User: The target is a calcineurin-like phosphoesterase superfamily protein from Rhodovibrio: MPETFLIADLHFGHANILRYETTNRPFPDVATHDATLIARWNARVGPRDTVWVLGDFAWSPAAAKAALRALQGRIQLVMGDHDRRWLGGDGLGFDAVAEVHGAVKIAKDTLLTHVPAILGPKYARNIHGHTHSRAVGDGAHVCVSVEHTGLAPLTWAEVQARFQEDGRGANSAPS
The starting nanobody is: EVQLVESGGGLVQAGGSLRLSCVASGINIDTNGMAWYRQPPGNERDWVATIIRALIRYADSVKGRFTVSRDNAKNTLYLQMNSLEPEDTATYYCWDALDDIWGQGTLVTVSS
Where do they meet?

Model: On a mostly helical patch of the target, spanning Asp29 to Ala43 and Ala66 to Gln72. Numbering runs sequentially along each chain, without an antibody scheme. All structures and binding effects here are computed, not measured.

User: Can you tell me whether binding gets worse or better with D100Q?

Model: Most likely neither. In CDR3, Asp100 has no stable contact, whereas Gln100 hydrogen-bonds to the target's Thr36. The binder's Ala54 backbone also gains a bond to target Arg69. These additions bring no clear predicted benefit, so the starting design remains the current lead.

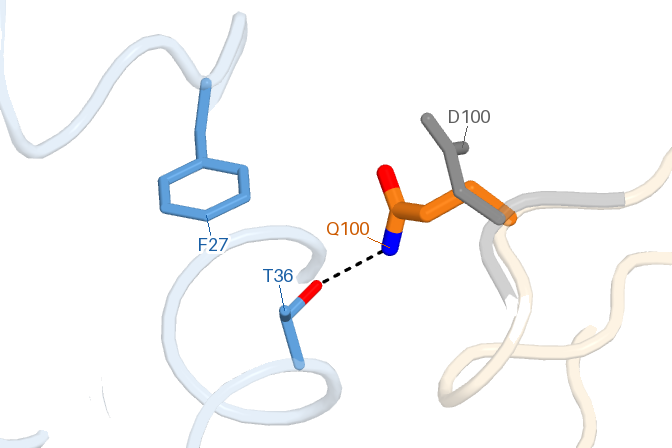
D100Q near target Phe27 and Thr36, with the old side chain gray, the new one orange and target residues blue. The close-ups each come from a single predicted structure, whose polar contacts are dashed; the text follows the consensus of the predictions, so the two can differ.

User: Does A54F improve or worsen binding?

Model: It is predicted to worsen it sharply. Ala54 in CDR2 only grazes the target's Arg69, and with phenylalanine there the nanobody has no reliable pose. The ring may be hard to accommodate in this setting. The swap is set aside.

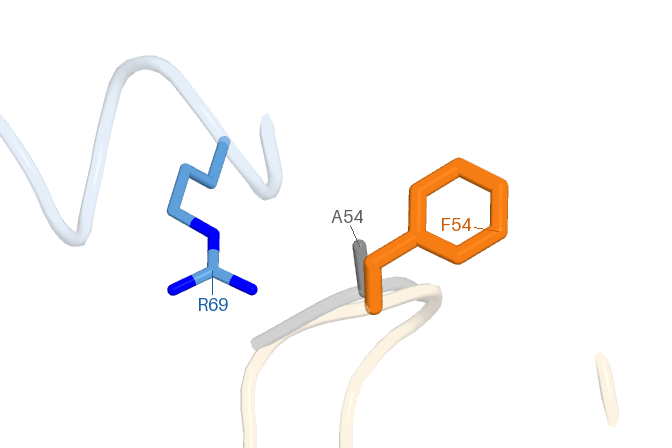
A54F beside target Arg69.

User: Is binding impaired by I52L/A97D?

Model: Yes, severely, in the prediction, and the pair is dropped. Ile52 in CDR2 sits against the target's Ala35, Ile38 and Ala70, and Ala97 in CDR3 against Ala35. The variant has no dependable placement. Leucine branches differently and aspartate brings charge to a nonpolar contact, so either could be responsible.

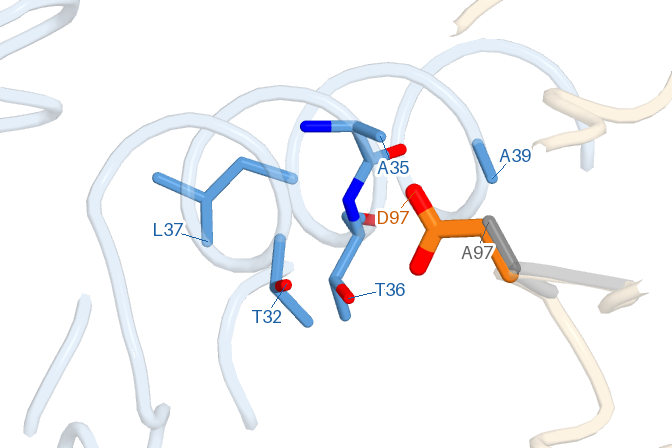
A97D laid onto the earlier design's pose, near target Thr32, Ala35, Thr36 and Ala39.

User: Does binding get worse or better with I52V/R53S?

Model: Much worse, most likely, so the current lead stays. The binder's Arg53 hydrogen-bonds to the backbone of target Ala70 and Leu71 and rests against Gln72. Serine is probably too short for that, while valine removes a carbon from Ile52's hydrophobic contact. No convincing pose emerges, and the two effects cannot be separated.

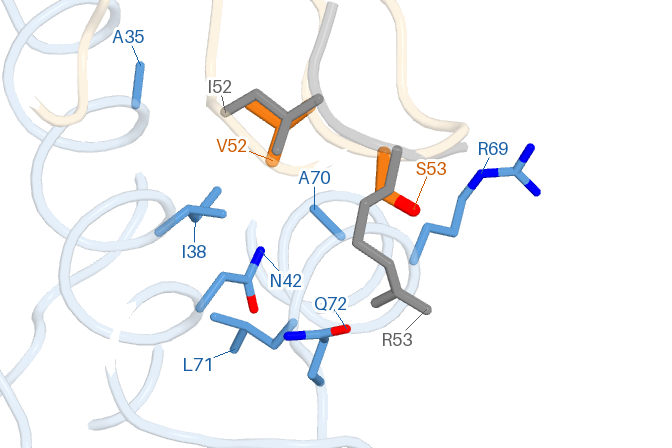
I52V/R53S laid onto the earlier design's pose, near target Ala35, Ile38, Ala70, Leu71 and Gln72.

User: Can you tell me whether M34L/A54F improves or worsens binding?

Model: Neither; it looks neutral in the prediction and is not kept. Phe54 now lies against the target's Arg69 and hydrogen-bonds to it through its own backbone. Position 34 in CDR1 makes no lasting contact as methionine or leucine. Since A54F alone loses the pose, Leu34 seems to help indirectly, perhaps by changing how the loops settle.

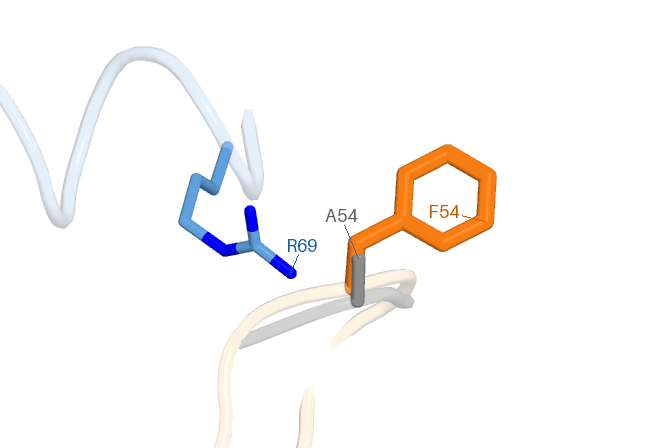
A54F, from the M34L/A54F variant, beside target Arg69.

User: Is binding impaired by A54F/R57M?

Model: Not at all; it is predicted to be enhanced, and this becomes the current lead. Phe54 again makes a backbone hydrogen bond to target Arg69. In CDR2, Arg57 brushes the target's Asp34 and Ala66, while Met57 brushes only Ala66. Comparison with A54F alone shows that R57M matters alongside the ring, though such faint contacts do not explain why.

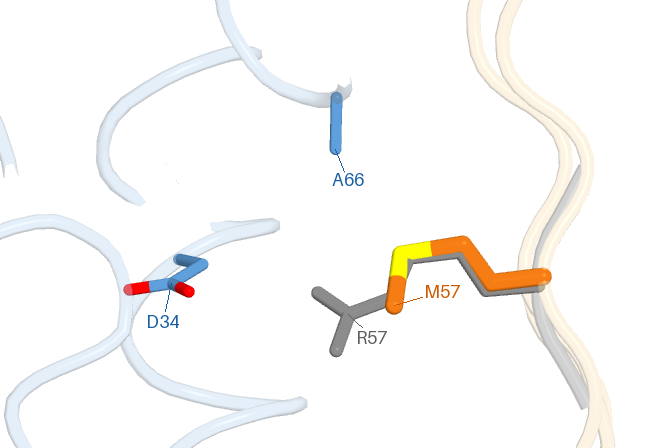
R57M near target Asp34 and Ala66.

User: Does binding get worse or better with N32D/A97L?

Model: Far worse, most likely, and neither swap is carried forward. The binder's Asn32 in CDR1 skims target Ala39, and its Ala97 meets Ala35. The variant finds no trustworthy pose. Leucine may be too bulky against the helix, or the new charge may be unwelcome.

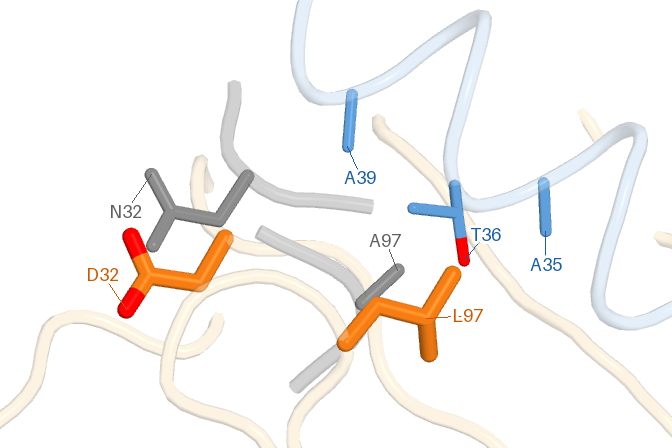
N32D/A97L near target Ala35, Thr36 and Ala39.

User: Does N32I/W95T improve or worsen binding?

Model: It worsens predicted binding greatly, so the current lead holds. Trp95 in CDR3 covers the target's Thr32 and Ala35, and the variant cannot be placed with confidence. Threonine offers far less surface than tryptophan, a plausible cause, although changing the binder's Asn32 may contribute.

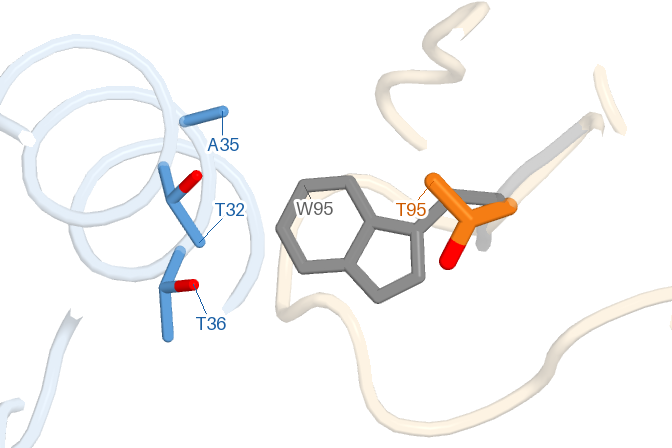
W95T laid onto the earlier design's pose, near target Thr32, Ala35 and Thr36.

User: Is binding impaired by M34L/D99N?

Model: No, it is expected to be enhanced, and both swaps join the current lead. Neither position 34 nor position 99 in CDR3 touches the target consistently, before or after. Elsewhere, the binder's Thr31 gains a backbone hydrogen bond to target Asn42, and Phe54 settles against Arg69 with a backbone-to-backbone bond. That suggests a shift in the loops, which this step cannot assign to either swap.

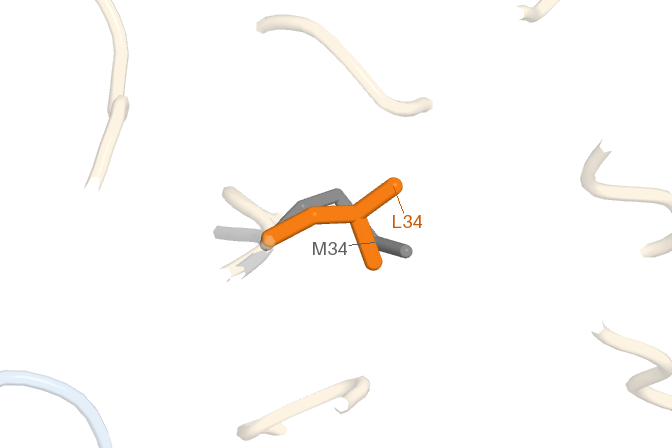
M34L, with no target residue close enough to be drawn.

User: Can you tell me whether binding gets worse or better with F54Q/W95N?

Model: Much worse, most likely, and the pair is discarded. Two aromatic contacts are at stake, Phe54 on target Arg69 and Trp95 on target Thr32 and Ala35. With smaller polar amides there, no reliable pose remains. Both replacements of Trp95 so far accompany a lost pose, which points toward it without isolating it.

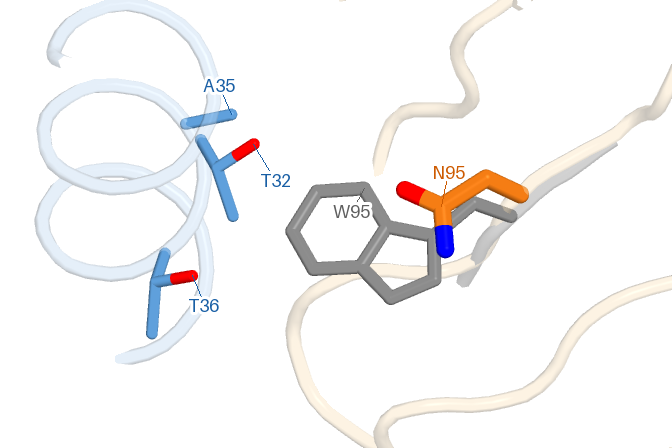
W95N near target Thr32, Ala35 and Thr36.

User: Does M57L improve or worsen binding?

Model: Neither; the predicted effect is neutral, and Met57 stays. Leucine gives up methionine's light touch on target Ala66, and the backbone-to-backbone bond between the binder's Phe54 and target Arg69 disappears. Neither contact seems essential by itself.

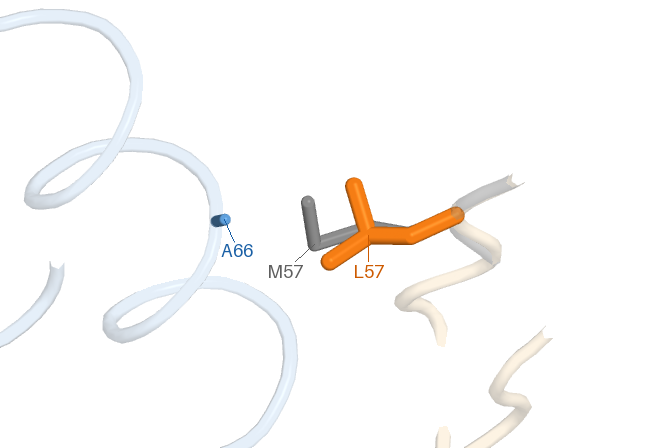
M57L near target Ala66.

User: Is binding impaired by A97P?

Model: Not at all; computed binding is enhanced, making this the current lead. The binder's Ala97 contacts only target Ala35, while Pro97 reaches Ala39 too, one helical turn along. Its compact nonpolar ring plausibly suits these small side chains and may also stiffen CDR3.

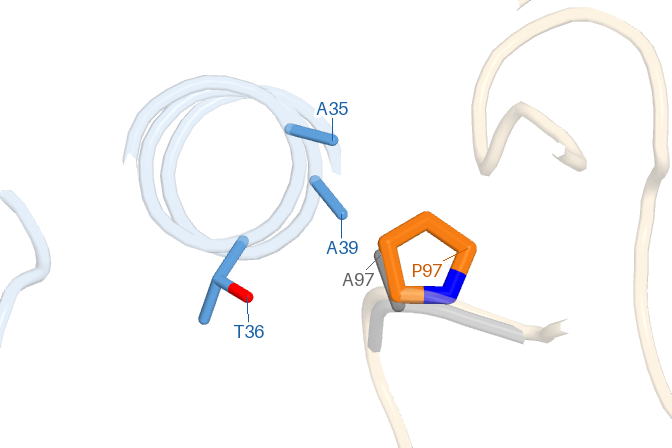
A97P near target Ala35, Thr36 and Ala39.

User: Does binding get worse or better with F54Y?

Model: Most likely neither, so Phe54 is retained. Tyrosine keeps the packing and backbone-to-backbone bond with target Arg69 and adds another hydrogen bond from its own backbone. Either ring appears to serve, with no evident gain from the hydroxyl.

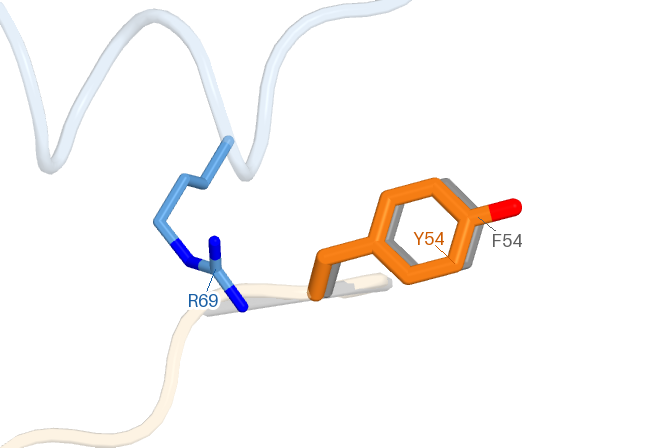
F54Y beside target Arg69.

User: Can you tell me whether T31I improves or worsens binding?

Model: It looks neutral in the prediction and is not adopted. Thr31 in CDR1 touches the target's Gln72 and bonds through its backbone to Asn42. Isoleucine loses the first contact but keeps the second, which needs no particular side chain and may explain the tolerance.

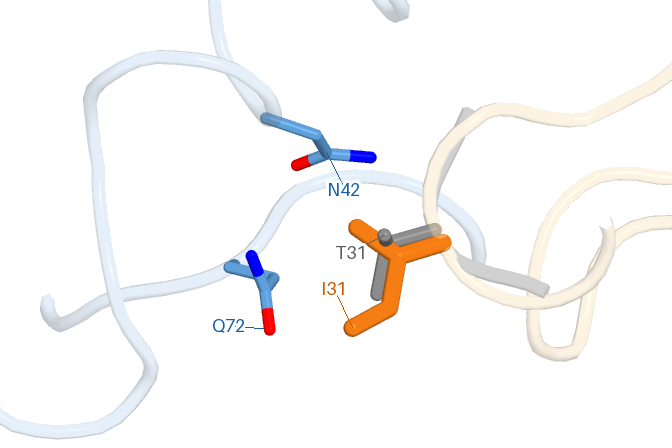
T31I near target Asn42 and Gln72.

User: Is binding impaired by F54G/P97A?

Model: Yes, it is predicted to be impaired, and the current lead stands. Gly54 retains a backbone hydrogen bond to target Arg69 but loses the ring's packing and the backbone-to-backbone bond. Ala97 keeps target Ala35 but no longer reaches Ala39, and the binder's Thr31 lets go of Asn42 and Gln72. Undoing the proline probably accounts for some of the loss, and glycine's flexibility may add to it.

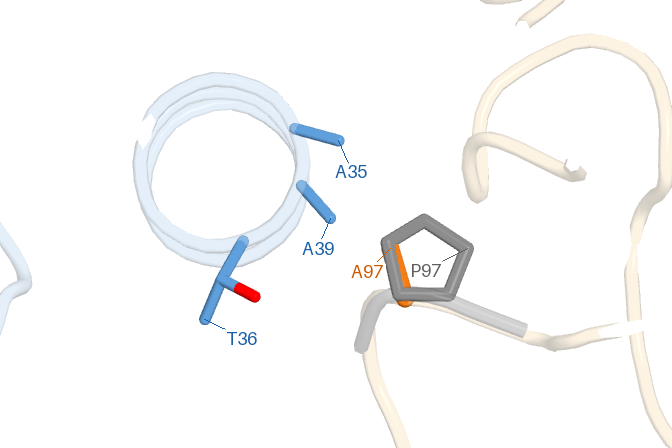
P97A near target Ala35, Thr36 and Ala39.

User: Which design is best overall?

Model: The one carrying M34L/A54F/R57M/A97P/D99N, which has a confidently modelled interface and is predicted to bind far better than the start. Its sequence is: EVQLVESGGGLVQAGGSLRLSCVASGINIDTNGLAWYRQPPGNERDWVATIIRFLIMYADSVKGRFTVSRDNAKNTLYLQMNSLEPEDTATYYCWDPLNDIWGQGTLVTVSS

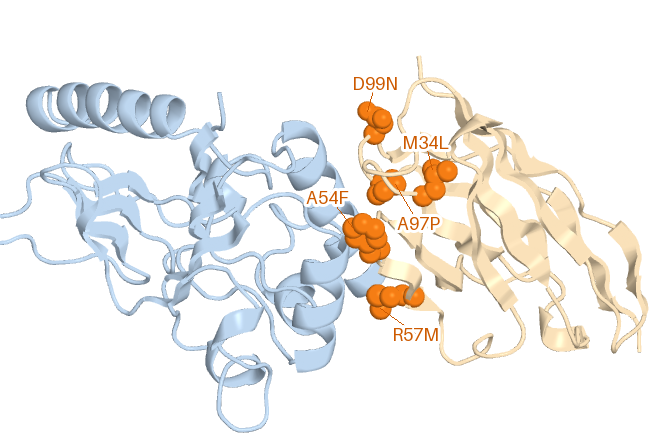
The whole final complex, with the target pale blue, the binder pale orange and side chains that differ from the start as orange spheres.

User: What does this target want from a binder?

Model: The predictions favor close nonpolar packing on its alanine-rich helices. From CDR3, that means a large aromatic, Trp95, over target Thr32 and Ala35, a compact Pro97 on Ala35 and Ala39, and hydrophobic Leu98 against Ala39, Arg40 and Ala43. From CDR2, Ile52 covers target Ala35, Ile38 and Ala70, Leu55 meets Ala66, Arg69 and Ala70, and the long Arg53 bonds to the backbone of Ala70 and Leu71.

At the edges, framework Tyr37 hydrogen-bonds to target Thr32, framework Trp47 rests on Ala31, and the backbone of binder residue 31 bonds to Asn42. Phenylalanine or tyrosine at binder position 54 suits target Arg69 in the company of Leu34, Asn99 and an uncharged residue at 57, but A54F alone is disfavored.

The predictions also caution against shrinking Trp95 or Arg53, altering the binder's Ile52 or Asn32, and placing charge or bulk at 97, though that evidence comes entirely from paired swaps. An extra hydrogen bond alone is no assurance of better predicted binding.